Fitting a nanobody to a clostridial anti-sigma factor antagonist

How does a binder cover a greasy surface that has polar and charged groups scattered through it? Burying hydrocarbon is favorable, but any polar group buried alongside it loses its water and needs a new partner. That is the problem at this site on an anti-sigma factor antagonist from Clostridia, and the binder is a single-domain antibody, or nanobody. The structures here are computed models, and every binding outcome is a prediction drawn from them, with nothing measured.

The target sequence is: MRLLHKKIGNTLVIRPEGELDMSVAEPFRQGVDQLLEQHPGCDLCLDLEAVSFIDSSGLGVILGRYKKLSATRLKMSICSPRPPVKRILELSGVMRIMPVYDSLEQLAQM

The starting nanobody is: QVQLVESGGGLVQAEGSLRLSCLVSGDIGSIYVLGWYRQAPGKQREFVARILFVDITDYADSVRGRFTISKDNSKKTLYLQMGSLQPEDTAVYYCRLESLSSYWGQGTQVTVSS

Predicted starting complex, target first:
């Protein structure tokens, strides 16, 4: 799985692409963890603009990274979810525990 | 049909403990949030604690460190362990399930005497 990334301030922005489901959950988890190791002490933002679908497996990875970052007092956020993906984030309670921004621009202004 | 049945409420002295249970029946799906809310006399119902389907928890500031939410998937039961109870914790406690729809239990009374 190819994970585009960049830093905005002290935040590592990772942009997965396609469907975040059971078939890619483990490569996605490993890719995020590798990038976090290469950028220690950074907060994480997942840019979901290029994500067309997410299921419980993909949510499990997102929430697992949230737990990992919270244990070290680092923050996690999501930006640019498409409407179907945003609906799933709402139903799962993700939006109750972390910020979800409409655009990367909102993150840069924070 | 989804049903939520709370139990475990009662009268307890200040600084005491109680454990609430909520039996969850019916098909709740694979993506959901379970939680506890409470309503004291003359006040609006307020959030207490929630647990996501992957066991991530969140607490109201007023109960953080005193209350623990957990679930047992095999027993289809949600728990709230309440410690260091104070009179201001007196309320009817409600179990809530959020999935495609939102469901509430009937509530269980918790009374903390001073």
């Amino acid at each position: 799985m190819r994970l585009l990334h960049k830093k905005i301030g002290n935040t590592l922005v990772i942009r997965p692409e396609g469907e975040l489901d059971m078939s890619v959950a483990e490569p996605f988890r490993q890719g995020v963890d590798q990038l976090l190791e290469q950028h220690p002490g950074c907060d994480l933002c997942l840019d979901l603009e290029a994500v067309s679908f997410i299921d419980s497996s993909g949510l499990g990875v997102i929430l697992g990274r949230y737990k990992k970052l919270s244990a070290t007092r680092l923050k996690m956020s999501i930006c640019s979810p498409r409407p179907p993906v945003k609906r799933i984030l709402e139903l799962s309670g993700v939006m109750r525990i972390m910020p979800v921004y409409d655009s990367l621009e909102q993150l840069a202004q924070m | 049909q989804v049903q939520l049945v709370e139990s475990g409420g009662g009268l307890v002295q200040a600084e005491g403990s109680l454990r609430l249970s909520c039996l969850v029946s019916g098909d709740i799906g694979s993506i959901y949030v379970l939680g506890w809310y409470r309503q004291a006399p003359g006040k609006q119902r307020e959030f207490v604690a929630r647990i996501l389907f992957v066991d991530i928890t969140d607490y109201a500031d007023s109960v953080r460190g005193r209350f623990t939410i957990s679930k047992d998937n095999s027993k289809k039961t949600l728990y709230l362990q309440m410690g260091s109870l104070q009179p201001e914790d007196t309320a009817v406690y409600y179990c809530r399930l959020e999935s495609l729809s939102s469901y509430w239990g009937q509530g269980t009374q918790v009374t903390v005497s001073s």

Residues are numbered sequentially along each chain, without an antibody numbering scheme. At the outset, the binder's I31 in CDR1 rests on target S56, L59 and S92. Its CDR2 residues L52, F53, V54 and I56 gather around target L63, while its R50 sits near the like charge of target R96. Each step makes substitutions in the template, the best design so far, and is compared with it.

What does I56->M do in CDR2? The design ranks far lower, and the template stands. The binder's I56 lies against target L63, Y66 and I97, whereas the methionine variant yields no reliable pose. Both side chains are hydrophobic, so the loss may reflect shape: isoleucine is branched and compact, methionine longer and more flexible.

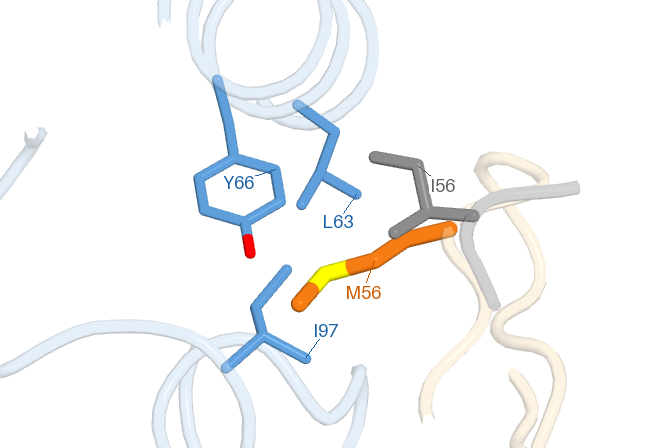
I56->M, laid onto the earlier pose near target L63, Y66 and I97, with the old side chain gray, the new one orange and target residues blue. Only one of the repeated predictions is pictured each time, with dashes for its possible hydrogen bonds; the text follows the consensus of the predictions, so the two can differ.

What about S30->W and Y32->F in CDR1, with L100->Y in CDR3? Together they are expected to enhance affinity, and this design becomes the template. The old residues only graze the target. Now W30 meets target F53 and D55, F32 meets D55, S56, L59 and I88, and Y100 lies against target F53 and I88 while hydrogen bonding to the I54 backbone. The pose shifts, and the binder's I31 gives up its starting contacts. Broader aromatic coverage plausibly helps, but this step cannot apportion the credit.

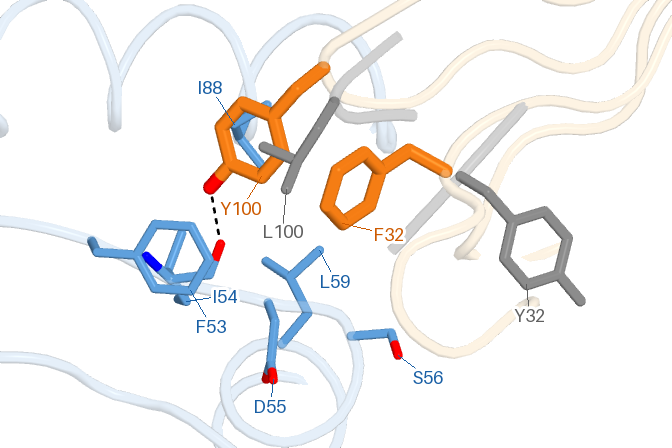
Y32->F and L100->Y, with the old binder laid onto the new pose, near target F53, I54, D55, S56, L59 and I88.

How does the new tryptophan compare with methionine, in W30->M? The substitution is predicted to stabilize the complex and is carried forward. W30 touches target F53 and D55; M30 keeps D55 and reaches S56 and L59 instead of F53. The binder's G29 loses a hydrogen bond to target S56, and its F32 loses contact with D55 and S56. A slimmer, flexible chain may settle here more easily than a rigid double ring.

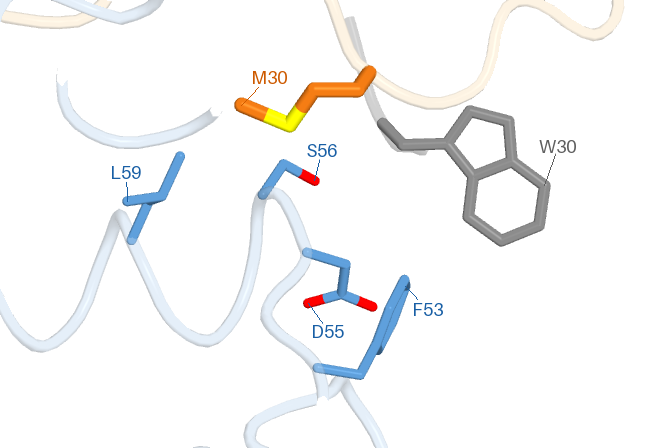
W30->M beside target F53, D55, S56 and L59.

Suppose I28->T and F32->H in CDR1 are combined with D58->E in CDR2? The result ranks far lower, has no dependable pose, and is set aside. In the template, I28 makes no steady contact, F32 sits against target I88, L91 and S92, and D58 forms a salt bridge with target R96. A more polar ring may suit that patch poorly, and a longer acid may misplace the charge, but the effects cannot be separated.

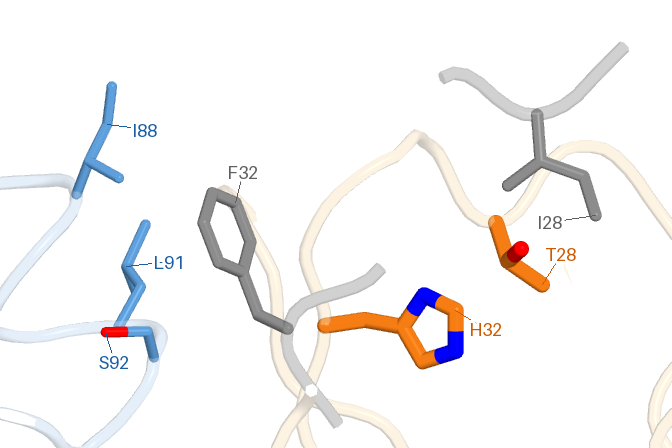
F32->H and I28->T, with target I88, L91 and S92.

What follows from G29->S in CDR1? This design ranks higher and takes over as the template. G29 has no steady contact, whereas the backbone of S29 hydrogen bonds with target S56, including its backbone. The binder's I31 also gains a backbone hydrogen bond to S56, and M30 trades S56 for target F53. Since the new bonds use the binder's main chain, serine probably acts by favoring a loop shape that glycine leaves loose.

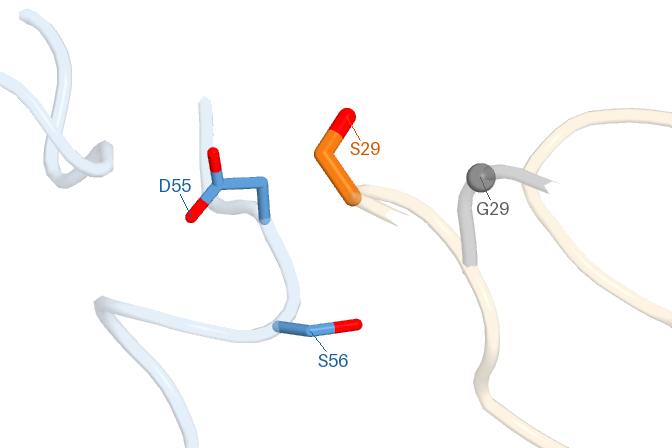
G29->S next to target D55 and S56.

Where do I31->P, F32->S and E98->D lead? They are predicted to destabilize the complex severely, leaving no credible pose, so the template is unchanged. The binder's I31 bonds to target S56 through its backbone, F32 covers target D55, L59 and I88, and E98 in CDR3 just brushes L91. Proline lacks a backbone NH and serine cannot fill a ring's space. Either could matter, though none of the substitutions is isolated.

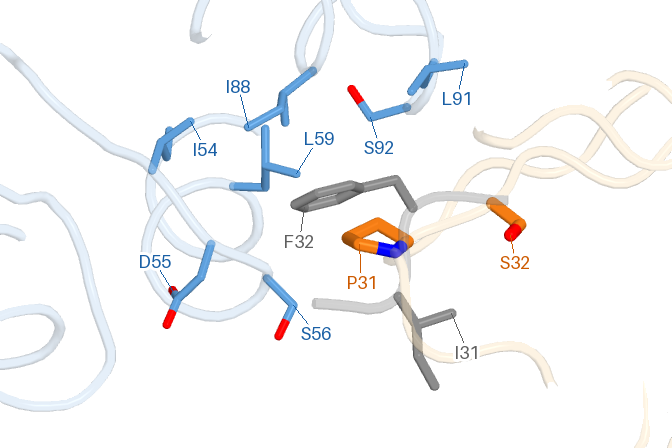
F32->S and I31->P among target I54, D55, S56, L59, I88, L91 and S92.

What happens with F53->Q in the binder's CDR2? Predicted affinity falls sharply, and phenylalanine stays. Its ring nestles among target S56, L59, G60, L63 and S92, and its backbone bonds to that of S92. Glutamine offers only a hydrogen bond to the S56 backbone. The pose shifts, and the binder's S29 loses its bonds to S56. The ring appears to be an anchor, occupying a largely nonpolar surface that an amide cannot cover as well.

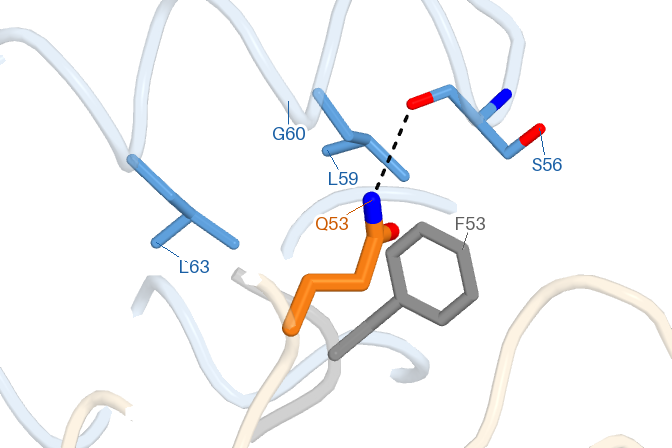
F53->Q, with the old binder laid onto the new pose, near target S56, L59, G60 and L63.

And if F32->Y restores the starting residue at that position? The design ranks far lower, so F32 is retained. Phenylalanine contacts target D55, L59 and I88, but tyrosine holds no steady contact, and the binder's I31 moves onto target I54, D55 and L59. The only chemical difference is a hydroxyl, which presumably finds neither room nor a partner here. The comparison also suggests that Y32->F contributes to the earlier combined gain.

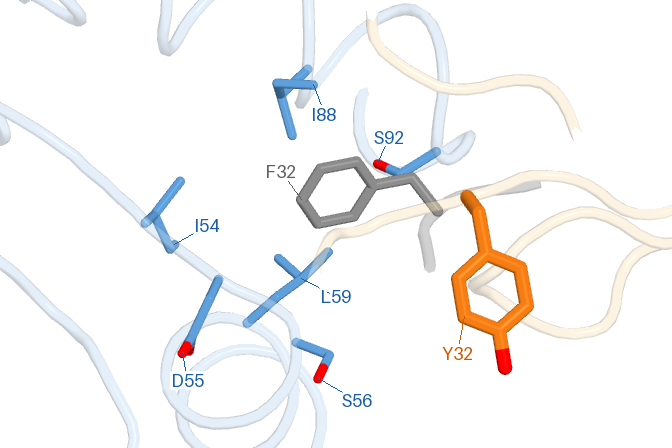
F32->Y with target I54, D55, S56, L59, I88 and S92.

How do V33->A, I56->V and Y100->R fare, spread across the CDRs? They are expected to reduce affinity greatly and are dropped. In the template, V33 touches target L91, I56 leans on R96, and Y100 covers target F53, P84 and I88 while bonding to the I54 backbone. No trustworthy pose emerges for the variant. Trimming hydrophobic side chains and bringing a charge to a nonpolar patch could each contribute.

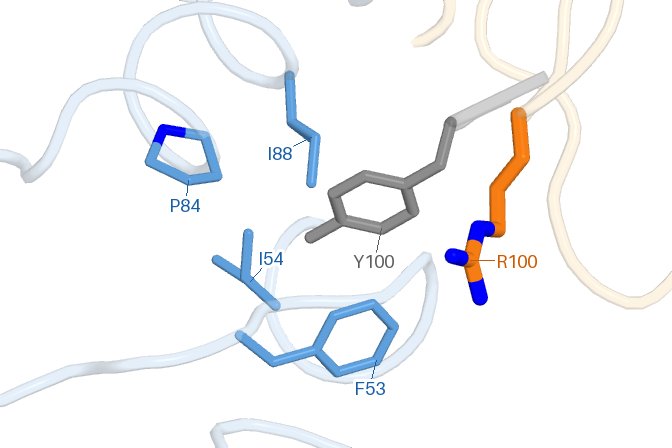
Y100->R beside target F53, I54, P84 and I88.

What comes of E98->M in CDR3? It ranks lower, and the template keeps glutamate. E98 scarcely reaches target L91, while M98 sits against it, a reasonable hydrophobic pairing. However, the binder's S29 loses its hydrogen bonds to target S56, and M30 leaves target F53. The local gain seems to be outweighed by the rearrangement in CDR1.

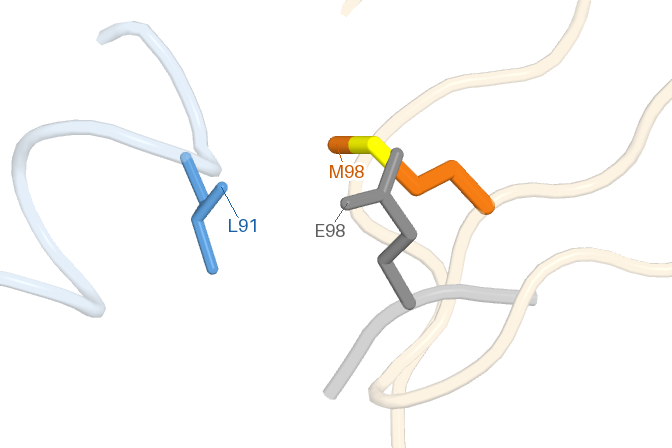
E98->M next to target L91.

What is the effect of D58->S in CDR2? It is predicted to destabilize the complex strongly and is not kept. D58 pairs with target R96, whereas S58 makes no steady contact. The binder's I31 also loses its bond to target S56, and Y100 leaves P84. The negative charge may be especially useful because the binder's own R50 lies close to that arginine.

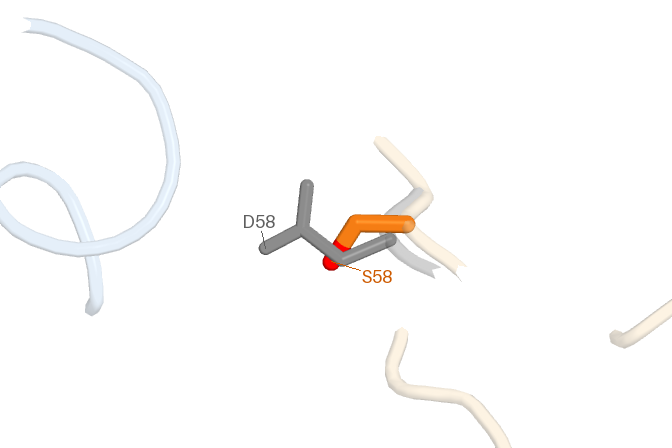
D58->S, with the old binder laid onto the new pose and no target residue close enough to be drawn.

Does D58->Q, with its longer neutral amide, behave differently? It too ranks far lower, and aspartate remains. In place of the salt bridge, Q58 hydrogen bonds to the backbone of target R96 and touches I97. The pose shifts, and the binder's S29 loses its bonds to S56. Both neutral replacements thus point to the charge pair as what matters.

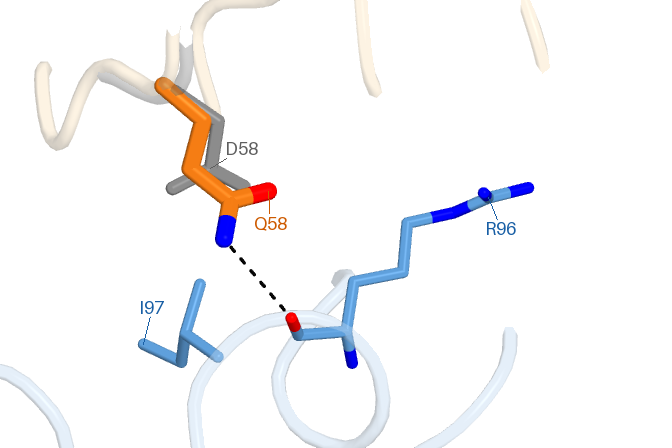
D58->Q, with the old binder laid onto the new pose, near target R96 and I97.

What does Y100->F change in CDR3? The substitution is expected to reduce affinity, so tyrosine stays. Y100 contacts target F53, P84 and I88 and bonds to the I54 backbone, while F100 keeps only I88. The hydroxyl probably holds the ring in place. Compare binder position 32, where the same group is unfavorable: its value seems to depend on having a partner.

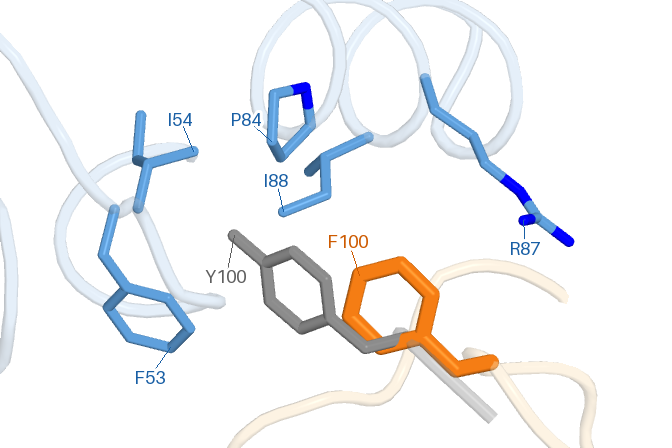
Y100->F with target F53, I54, P84, R87 and I88.

And Y100->D at the same position? This design also ranks below the template, which stands. Aspartate makes no steady contact, giving up both the ring's coverage of target F53, P84 and I88 and the bond to I54. A short, charged side chain is presumably better off in water than against this nonpolar patch.

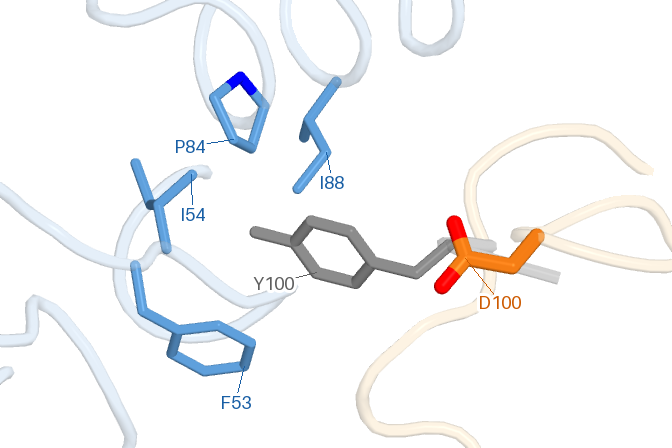
Y100->D near target F53, I54, P84 and I88.

Back in CDR1, what does S29->Q bring? Modelled affinity declines, and serine is kept. S29 is tied to target S56 through its backbone, but Q29 only skims that residue, and the binder's I31 loses its bond there too. M30 slides from target F53 and D55 toward S56 and L59. The longer side chain may disturb the loop's seating.

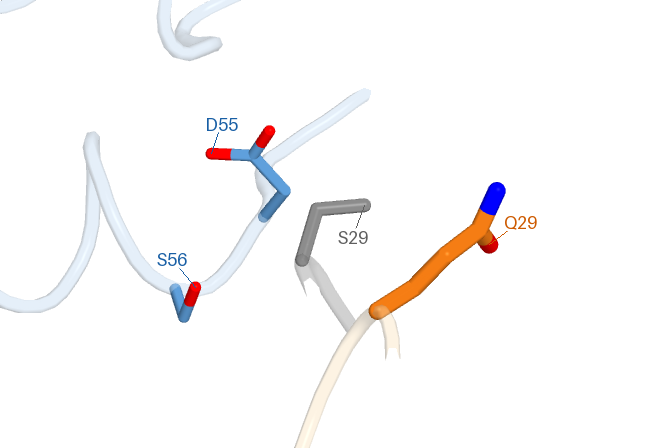
S29->Q beside target D55 and S56.

How about S29->R, which puts a positive charge there? It is predicted to destabilize the complex, and the template holds. R29 retains serine's backbone bonds to target S56, adds a salt bridge with D55 and lies against target F53. Meanwhile, the binder's M30 loses target F53, and its F32 loses D55 and L59. The contacts do not clearly explain the result, although arginine may gain its position at its neighbors' expense.

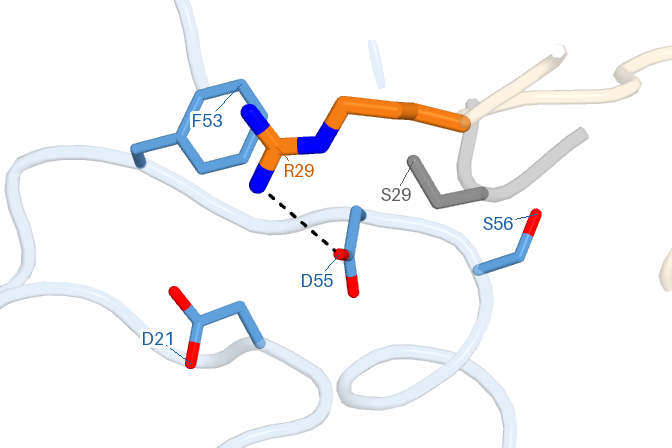
S29->R with target D21, F53, D55 and S56.

What do I31->L, L52->Y and Y100->F do together? The combination ranks far lower and is discarded. L31 keeps the backbone bond to target S56. Y52 retains leucine's contacts with target S92 and G93 but loses R96. F100 touches target I88 and L91 but gives up F53, P84 and the bond to I54. Y100->F alone costs less, so the other substitutions probably add to the loss, in unknown shares.

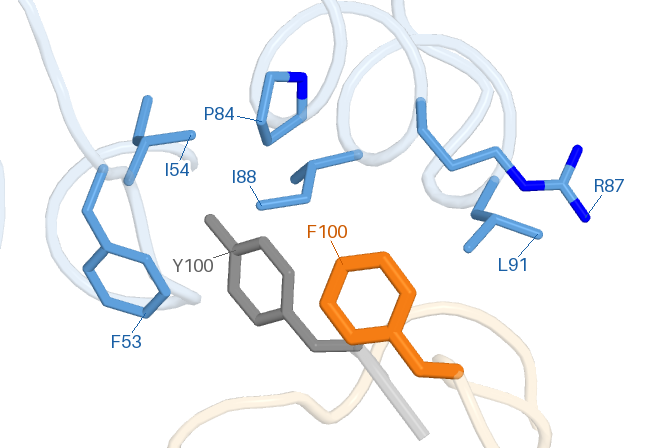
Y100->F near target F53, I54, P84, R87, I88 and L91.

The best design overall is the template reached with G29->S. It differs from the start by G29->S, S30->M, Y32->F and L100->Y, ranks far higher, and has a confidently predicted interface.

Its sequence is: QVQLVESGGGLVQAEGSLRLSCLVSGDISMIFVLGWYRQAPGKQREFVARILFVDITDYADSVRGRFTISKDNSKKTLYLQMGSLQPEDTAVYYCRLESYSSYWGQGTQVTVSS

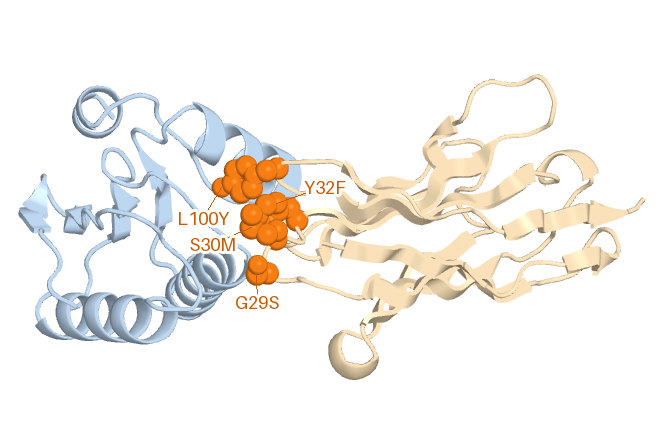
The whole final complex, with the target pale blue, the binder pale orange and the side chains that differ from the start as orange spheres.

So what does this target want? The predictions favor phenylalanine at binder position 53, against target L59, G60 and L63, and at 32, against L59 and I88. At 100 they favor tyrosine, whose ring covers target F53, P84 and I88 and whose hydroxyl can reach the I54 backbone. Aspartate is preferred at binder position 58, opposite target R96. In CDR1, a small serine at 29 and a flexible methionine at 30 accompany backbone bonding to target S56. The binder's V33, L52, V54 and I56 complete the hydrophobic cover from target L91 to I97, though they are less thoroughly tested.

The predictions argue against a hydroxyl on the ring at binder position 32, an amide at 53, a neutral residue at 58, long side chains at 29, and loss of the tyrosine at 100. Methionine fares poorly at 98 and, in the starting pose, at 56. They also caution against judging a substitution by its own new contacts, since the neighboring residues may lose theirs.